The surface this nanobody covers has three parts: a helical patch rich in aromatic and aliphatic side chains, a short loop carrying an aspartate, and a beta strand whose backbone is open to pairing. They belong to a YCII-related domain-containing protein from Alteromonadales.

Target sequence: MLVQFHCIDNVPSQQDKRLENLGAHLAWVEVNMAQICVAGPLKQGEQIVGSLYILDAPSVQQAKTLLFSDPYYLADIWASISIQTFNAYAGNWVGGKNWPTQ

Starting nanobody: QVQLVESGGALVQPGGSLRLSCAASGFTSSDDAYRWYRQAPGKEREWVAYIFSDGSLISYEDSVKGRFTISRDDARNTVYLQMNSLKPEDTAVYYCAKDDTDSTNRVRRSWGQGTQVTVSS

Co-folded model of the target and the binder:
């Protein structure tokens, strides 16, 4: 199943913590690439203000376990994390048209 | 509302051991994780140890690996930090934190008030 995580950074800017943890974070991404459908920073203008993840896991709980092992989570970069299950009904990243017809 | 109460902080000699306790009361929609942080004088609060609510993932900061052990007792709603081979650099206020997912599917963190650990000869 797919699980979306919308992570919003603490204020003021967390760029210093992101840079300090970037090496460990990228290592975590490489180890878990098969479960990461998409991941990246969210920006407002040139400023990083959050992170977005869509993770593929057997359950919401297992997706949370994966995210919570991210060095960015451990470094306390995020003020909030919102969690929703996701249905990949359309898109060129997800095989085109997958929406219910009947 | 979640409340956390730490206990067990003390003055100990280098090489000594302590066990910190964090008693939790109140719960939201789900338990997610427990953490220990510490804050030394003049420094920012730093992460020490992490345990996922079902025990499936445990992680430690590099400087405490092999010396500190995080564990939980579900019957008592209590999380422990067993601290062995204590060093002067372990001197800090130790904080317990608990992450929960609320009914709006947001992860939120609750903090305790802290317990002082002092390691000196």
């Amino acid at each position: 199943m797919l699980v979306q995580f919308h992570c919003i950074d603490n204020v003021p800017s967390q760029q210093d913590k992101r840079l300090e943890n970037l090496g460990a974070h990228l290592a975590w991404v490489e180890v878990n690439m098969a479960q990461i459908c998409v991941a990246g920073p969210l920006k407002q203008g040139e400023q990083i203000v959050g992170s977005l993840y869509i993770l593929d896991a057997p359950s919401v709980q297992q997706a949370k376990t994966l995210l919570f092992s991210d060095p960015y989570y451990l470094a306390d970069i995020w003020a909030s994390i919102s969690i929703q299950t996701f249905n990949a009904y359309a898109g060129n990243w997800v095989g085109g048209k997958n929406w219910p017809t009947q | 509302q979640v409340q956390l109460v730490e206990s067990g902080g003390a003055l100990v000699q280098p090489g000594g051991s302590l066990r910190l306790s964090c008693a939790a009361s109140g719960f939201t929609s789900s338990d997610d994780a427990y953490r220990w942080y510490r804050q030394a004088p003049g420094k920012e609060r730093e992460w020490v140890a992490y345990i996922f609510s079902d025990g499936s993932l445990i992680s430690y900061e590099d400087s405490v690996k092999g010396r500190f052990t995080i564990s939980r007792d579900d019957a008592r709603n209590t999380v422990y930090l067993q601290m062995n081979s204590l060093k002067p650099e372990d001197t800090a206020v130790y904080y317990c934190a608990k992450d929960d997912t609320d009914s709006t599917n947001r992860v939120r963190r609750s903090w305790g008030q802290g317990t002082q650990v002092t390691v000196s000869s």

Every structure here is predicted, and every effect on binding is computed from those models rather than measured. Residues are numbered sequentially along each chain, not by an antibody scheme. Each round makes substitutions in the current lead, the best nanobody so far.

Round 1 starts with R35 in CDR1, which hydrogen-bonds to target Y73 and rests against it, and S56 in CDR2, which grazes target T65. If we introduce R35Q+S56I, does binding go down?

Result: No, predicted binding goes up, and both substitutions are kept. Q35 retains a hydrogen bond to target Y73, while I56 finds no stable partner. Binder Y37 now bonds to the backbone of target L74 and CDR3 meets target S80, though some helix contacts are lost. The shorter glutamine may let its neighbours settle closer.

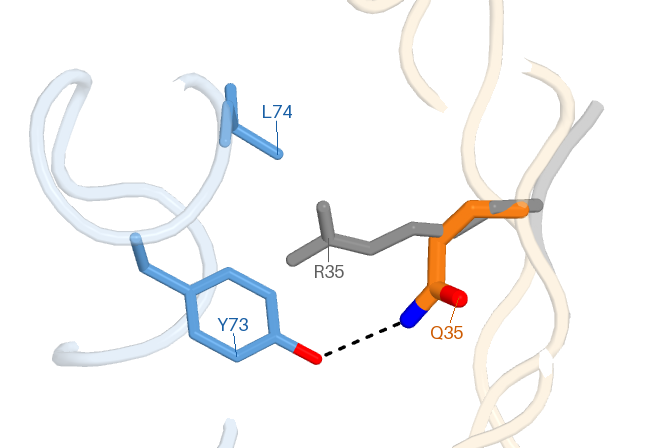
R35Q beside target Y73 and L74, with the old side chain gray, the new one orange and target residues blue. In every panel, a dashed line is a polar contact in that particular model; the text counts only contacts that most of the models share.

In round 2, binder F52 lies against target Q61 and F68, and binder R108 against target S80. True or false: with F52I+R108N, the nanobody no longer binds as well as the current lead.

Result: True, it is predicted to bind less well. The model cannot place it reliably, so contacts do not reveal which substitution is responsible.

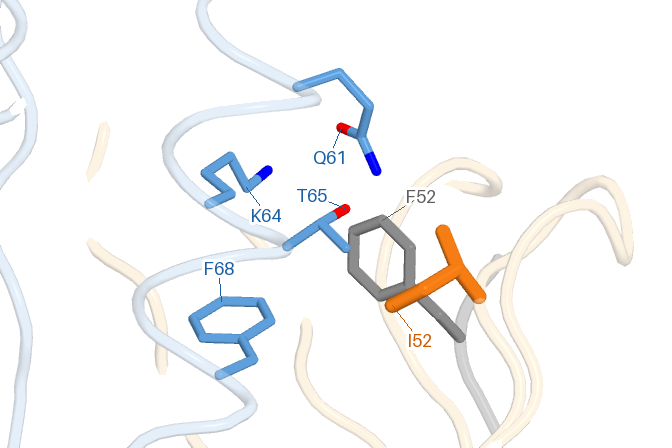
F52I near target Q61, K64, T65 and F68.

Round 3 looks at CDR3, where V107 pairs backbone to backbone with target I81 and R108 touches target S80. What is your verdict on V107E+R108W: a help, a hindrance, or neither?

Result: A major hindrance in the prediction, with no convincing complex. Glutamate may put a charge against hydrophobic surface, though the bulky tryptophan could also contribute.

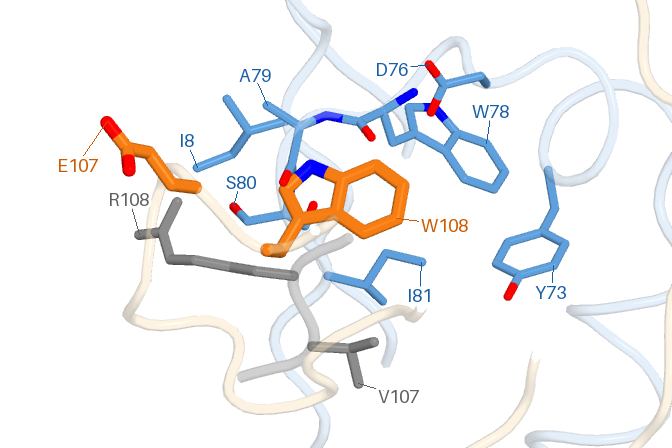
V107E+R108W overlaid on the earlier pose, near target Y73, W78, S80 and I81.

Round 4 alters binder Q35, hydrogen-bonded to target Y73, and V107, the backbone partner of target I81. Does binding fall with Q35D+V107K?

Result: Yes, computed binding drops sharply, and the docking is uncertain. Both substitutions bring charge close to nonpolar groups, and either could be costly to bury.

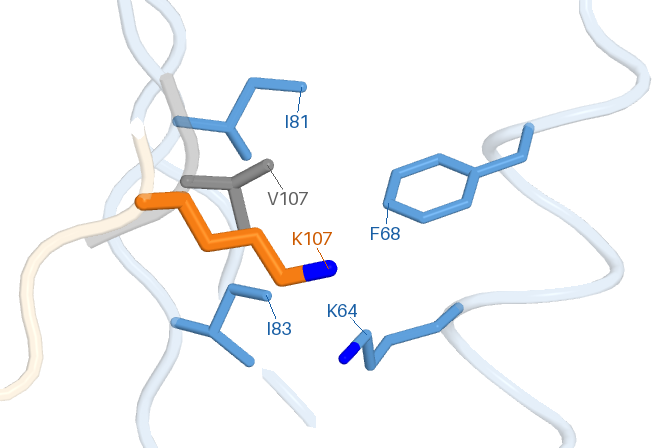
V107K overlaid on the earlier pose, near target K64, F68, I81 and I83.

Round 5 changes only binder Q35, with its hydrogen bond to target Y73. True or false: Q35R leaves the nanobody binding less well.

Result: True, and by a wide predicted margin, with no trustworthy placement. This reversal isolates position 35: with I56 present, glutamine is much preferred, perhaps because arginine is too long or its charge poorly accommodated.

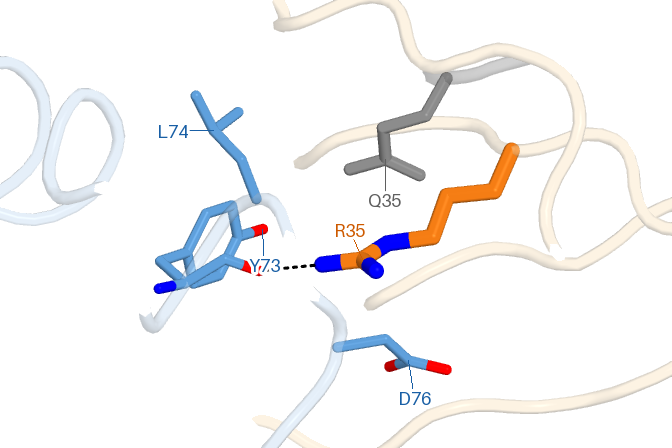
Q35R beside target Y73, L74 and D76.

Round 6 turns to binder R106, which leans on target S80 and hydrogen-bonds to target S82. Is R106Y a help, a hindrance, or neither?

Result: A large hindrance to modelled binding. No dependable complex emerges, but a rigid aromatic ring may fit poorly over these small serines.

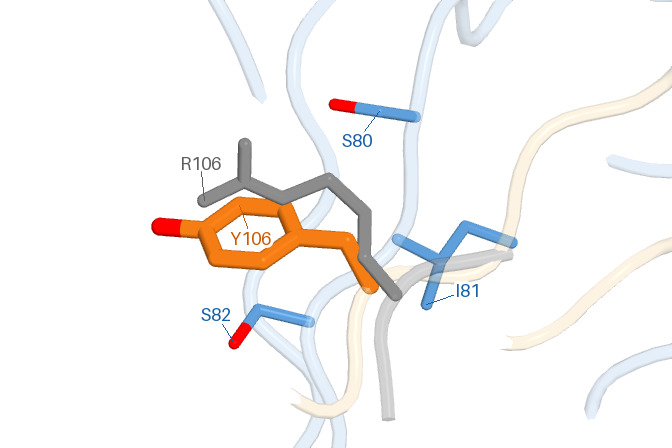
R106Y alongside target S80, I81 and S82.

In round 7, binder V107 pairs with target I81, while binder R109 forms a salt bridge with target D76 and both touches and hydrogen-bonds to target Y73. If we make V107S+R109Y, does binding weaken?

Result: Yes, it is expected to weaken greatly, and its geometry is unresolved. Tyrosine cannot keep the salt bridge and serine offers less nonpolar surface, so either loss might matter.

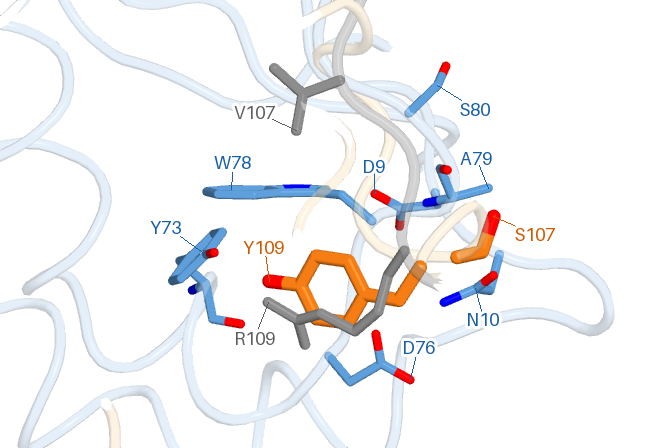
V107S+R109Y overlaid on the earlier pose, near target Y73, D76, W78 and S80.

Round 8 takes binder N105, whose backbone bonds to that of target I83, along with R109, the partner of target Y73 and D76. True or false: N105W+R109Y binds less well than the current lead.

Result: True, far less well by prediction, again without a reliable structure. R109Y is shared with the previous round, which casts suspicion on losing the salt bridge, although neither round isolates it.

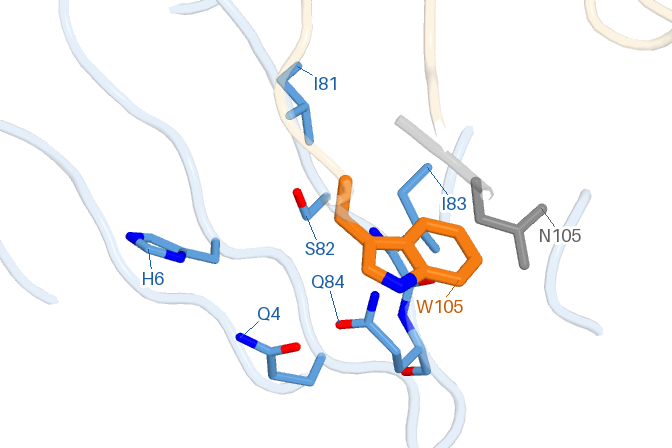
N105W overlaid on the earlier pose, near target S82, I83 and Q84.

Round 9 revisits binder F52, against target Q61 and F68, and binder R106, against target S80 and S82. Your verdict on F52L+R106I: help, hindrance, or neither?

Result: A predicted help, and this becomes the current lead. L52 stays on target F68, I106 rests on target S82, and binder V107 gains contact with target I81 and I83, although binder R109 stops nestling against target Y73. Isoleucine favors extended backbones and may steady the strand pairing, but the credit belongs to the pair.

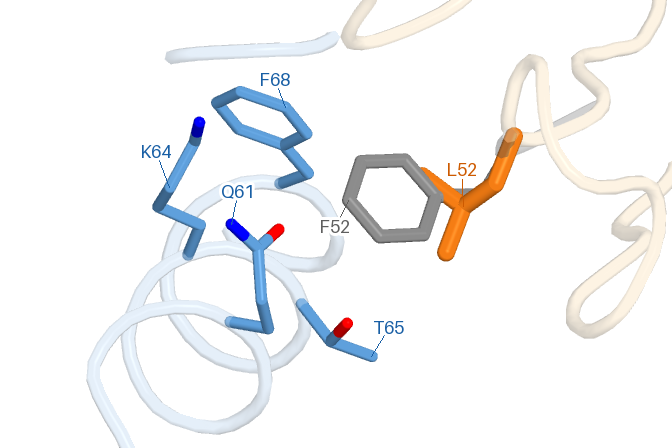
F52L near target Q61, K64, T65 and F68.

In round 10, binder D99 touches and hydrogen-bonds to target Y73, and binder N105 pairs with target I83. Does binding go down with D99M+N105G?

Result: Yes, it falls steeply in the model, which finds no clear docking. Methionine gives up aspartate's hydrogen bond, and glycine may make CDR3 too flexible.

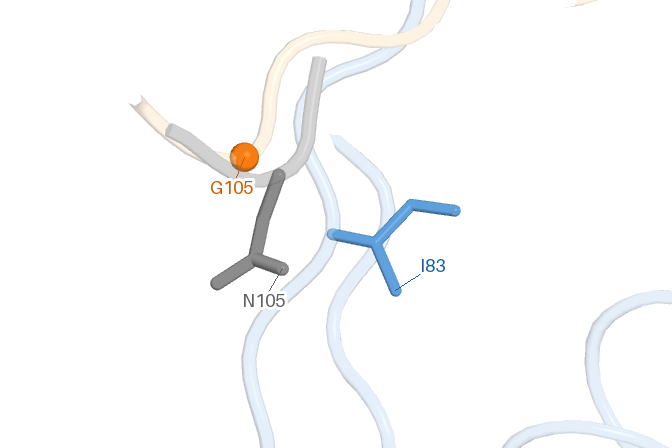
N105G next to target I83.

Round 11 concerns binder Y50, lying against target F68 and L74, and D99, bonded to target Y73. True or false: Y50D+D99S costs the nanobody some binding.

Result: False; predicted binding is about the same, and the current lead stays. D50 contacts target L74 but not F68, and S99 keeps the hydrogen bond to target Y73. That preserved bond, plus new CDR3 contacts with target F68 and I83, may offset the lost ring.

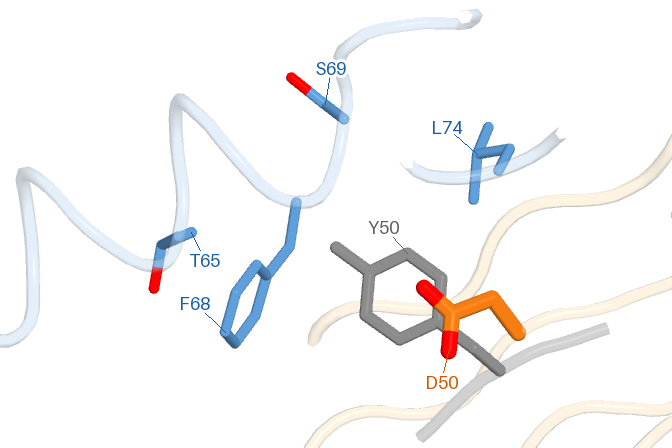
Y50D near target T65, F68, S69 and L74.

In round 12, binder A33 only brushes target Y73, while binder V107 sits against target I81 and I83. Would A33K+V107F help, hinder, or do neither?

Result: It hinders predicted binding severely, leaving no credible complex. Both side chains grow considerably, so crowding at either site is plausible.

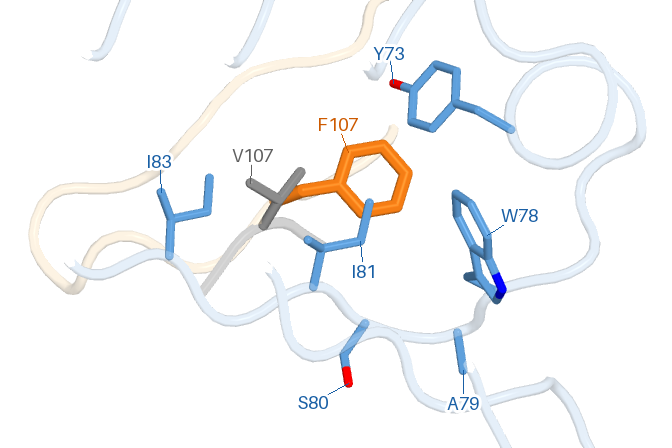
V107F near target Y73, W78, I81 and I83.

Round 13 returns to binder D99 and N105, hydrogen-bonded to target Y73 and I83 respectively. If we introduce D99T+N105L, does binding drop?

Result: Yes, the prediction is weaker. Both hydrogen bonds survive, and T99 and L105 add packing against target F68 and I83. However, binder Q35 loses its bond to target Y73, and binder Y50 and R108 lose contacts too. Those losses may outweigh the gains, though the contacts give no clear answer.

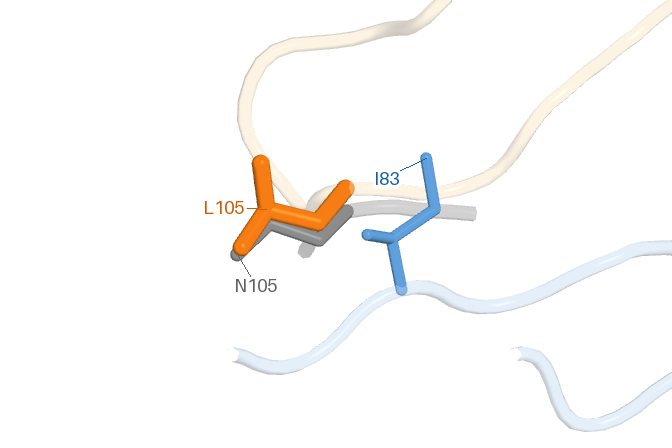
N105L next to target I83.

Round 14 combines binder L57, which skims target T65, with D99, the partner of target Y73. True or false: L57S+D99M falls short of the current lead.

Result: True, modelled binding is much poorer. S57 remains peripheral, and M99 touches target Y73 without hydrogen-bonding to it. Binder Y37 also loses its bond to target L74. New bonds form elsewhere, but with both D99M variants faring badly, a polar partner for target Y73 looks valuable at position 99.

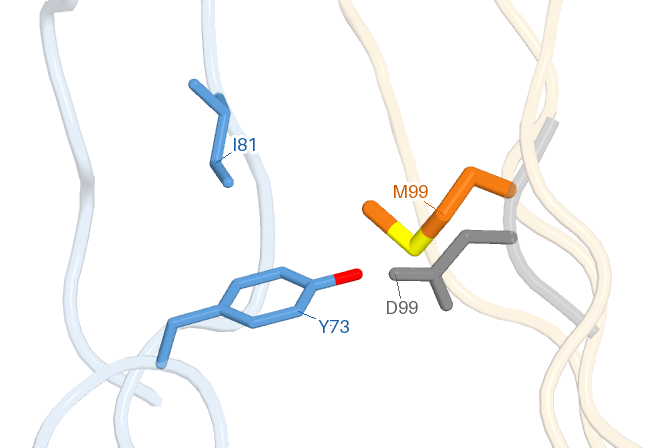
D99M beside target Y73 and I81.

In round 15, binder Q35 hydrogen-bonds to target Y73, and binder N105 to the backbone of target I83. How would you call Q35L+N105H: help, hindrance, or neither?

Result: A help to computed binding, and both carry forward. L35 trades the hydrogen bond for packing against target Y73, H105 preserves the backbone pairing, and binder Y50 adds contacts with target F68 and Y73. Leucine may suit the aromatic ring while binder D99 supplies the polar bond, but histidine's share cannot be separated.

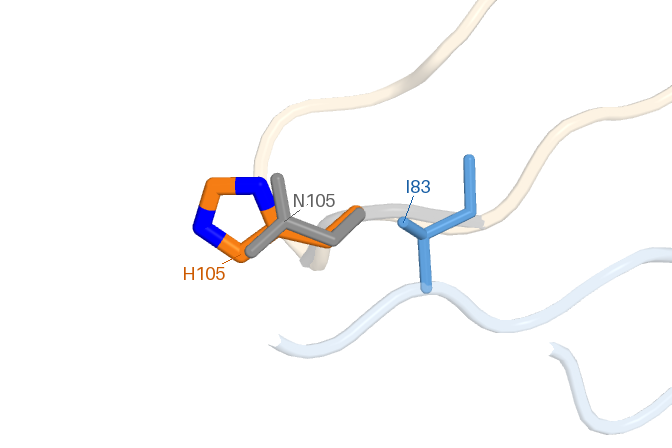
N105H next to target I83.

Round 16 addresses binder Y50, which now touches target F68, Y73 and L74 and hydrogen-bonds to the F68 backbone. Does binding go down with Y50I?

Result: No, it is predicted to rise, giving a new current lead. I50 keeps only the contact with target L74, binder L57 reaches target S69, and binder L35 loses its contact with target Y73. The contacts do not explain the gain; perhaps a compact hydrophobic residue simply fits more comfortably.

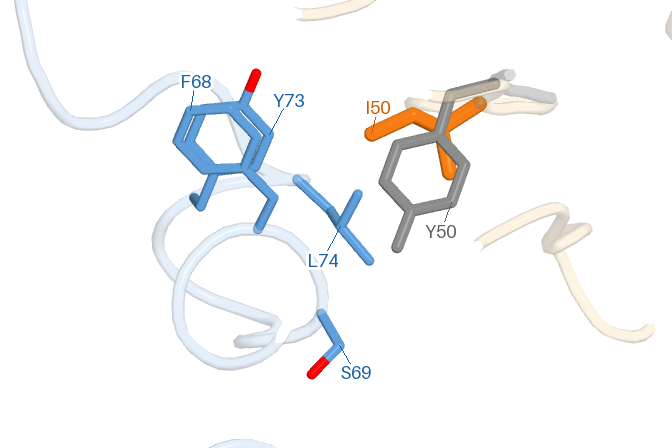
Y50I near target F68, S69, Y73 and L74.

In round 17, binder D99 still bonds to target Y73, while binder R108 hardly reaches target A79 and S80. True or false: D99I+R108N binds less well than the current lead.

Result: True, expected binding declines. I99 touches target Y73 without a hydrogen bond, and N108 bonds to the backbone of target A79. The nanobody shifts, with its T104 replacing H105 opposite target I83. The lost bond or the altered strand pairing could be responsible.

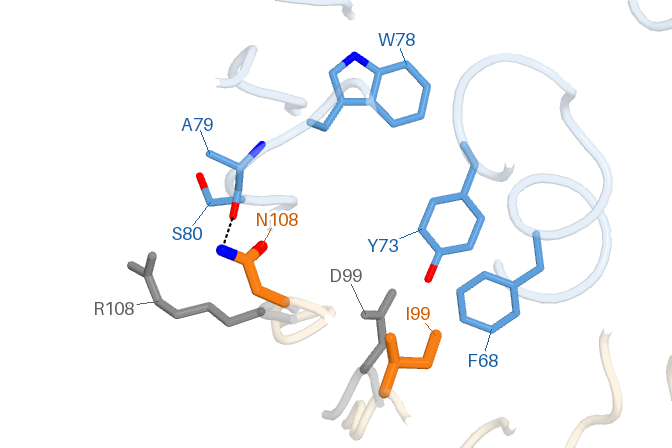
D99I+R108N near target F68, Y73, A79 and S80.

The best design overall comes from round 16. It carries R35L+Y50I+F52L+S56I+N105H+R106I, has a confidently modelled interface, and is predicted to bind far better than the starting nanobody.

Final sequence: QVQLVESGGALVQPGGSLRLSCAASGFTSSDDAYLWYRQAPGKEREWVAIILSDGILISYEDSVKGRFTISRDDARNTVYLQMNSLKPEDTAVYYCAKDDTDSTHIVRRSWGQGTQVTVSS

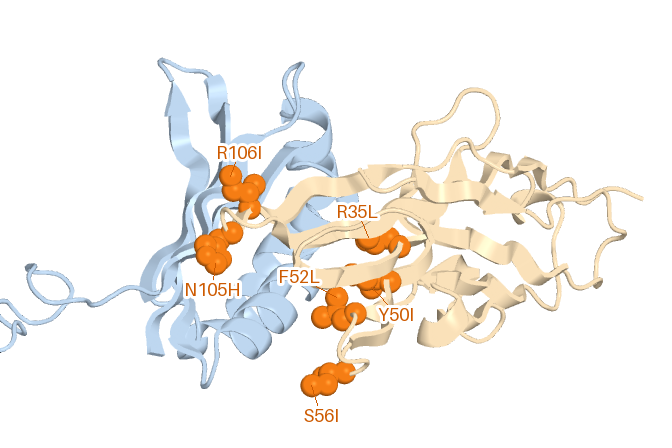
The final complex, with the target pale blue, the nanobody pale orange and side chains that differ from the start as orange spheres.

So what does this target want? Along its strand, the predictions favor a CDR3 that pairs backbones, binder H105 with target I83 and binder V107 with target I81, with isoleucine rather than tyrosine between them. The valine also fits against target F68, I81 and I83. Every variant that makes it charged, polar or aromatic does far worse, though always alongside another substitution.

On the helical patch, the models favor medium-sized aliphatic residues: binder I50 against target L74, and binder L52 and L57 around target F68. Framework Y37 and W47 help enclose target L74, while binder D32 and D54 meet target K64 and Q61. Binder position 35 does best uncharged, as glutamine or leucine.

Around target Y73 and D76, the predictions favor polar partners: a small hydrogen-bonding residue such as aspartate at binder position 99, and arginine at 109 for the salt bridge. They argue against purely hydrophobic side chains at 99, tyrosine at 106 or 109, and charge at 35 or 107.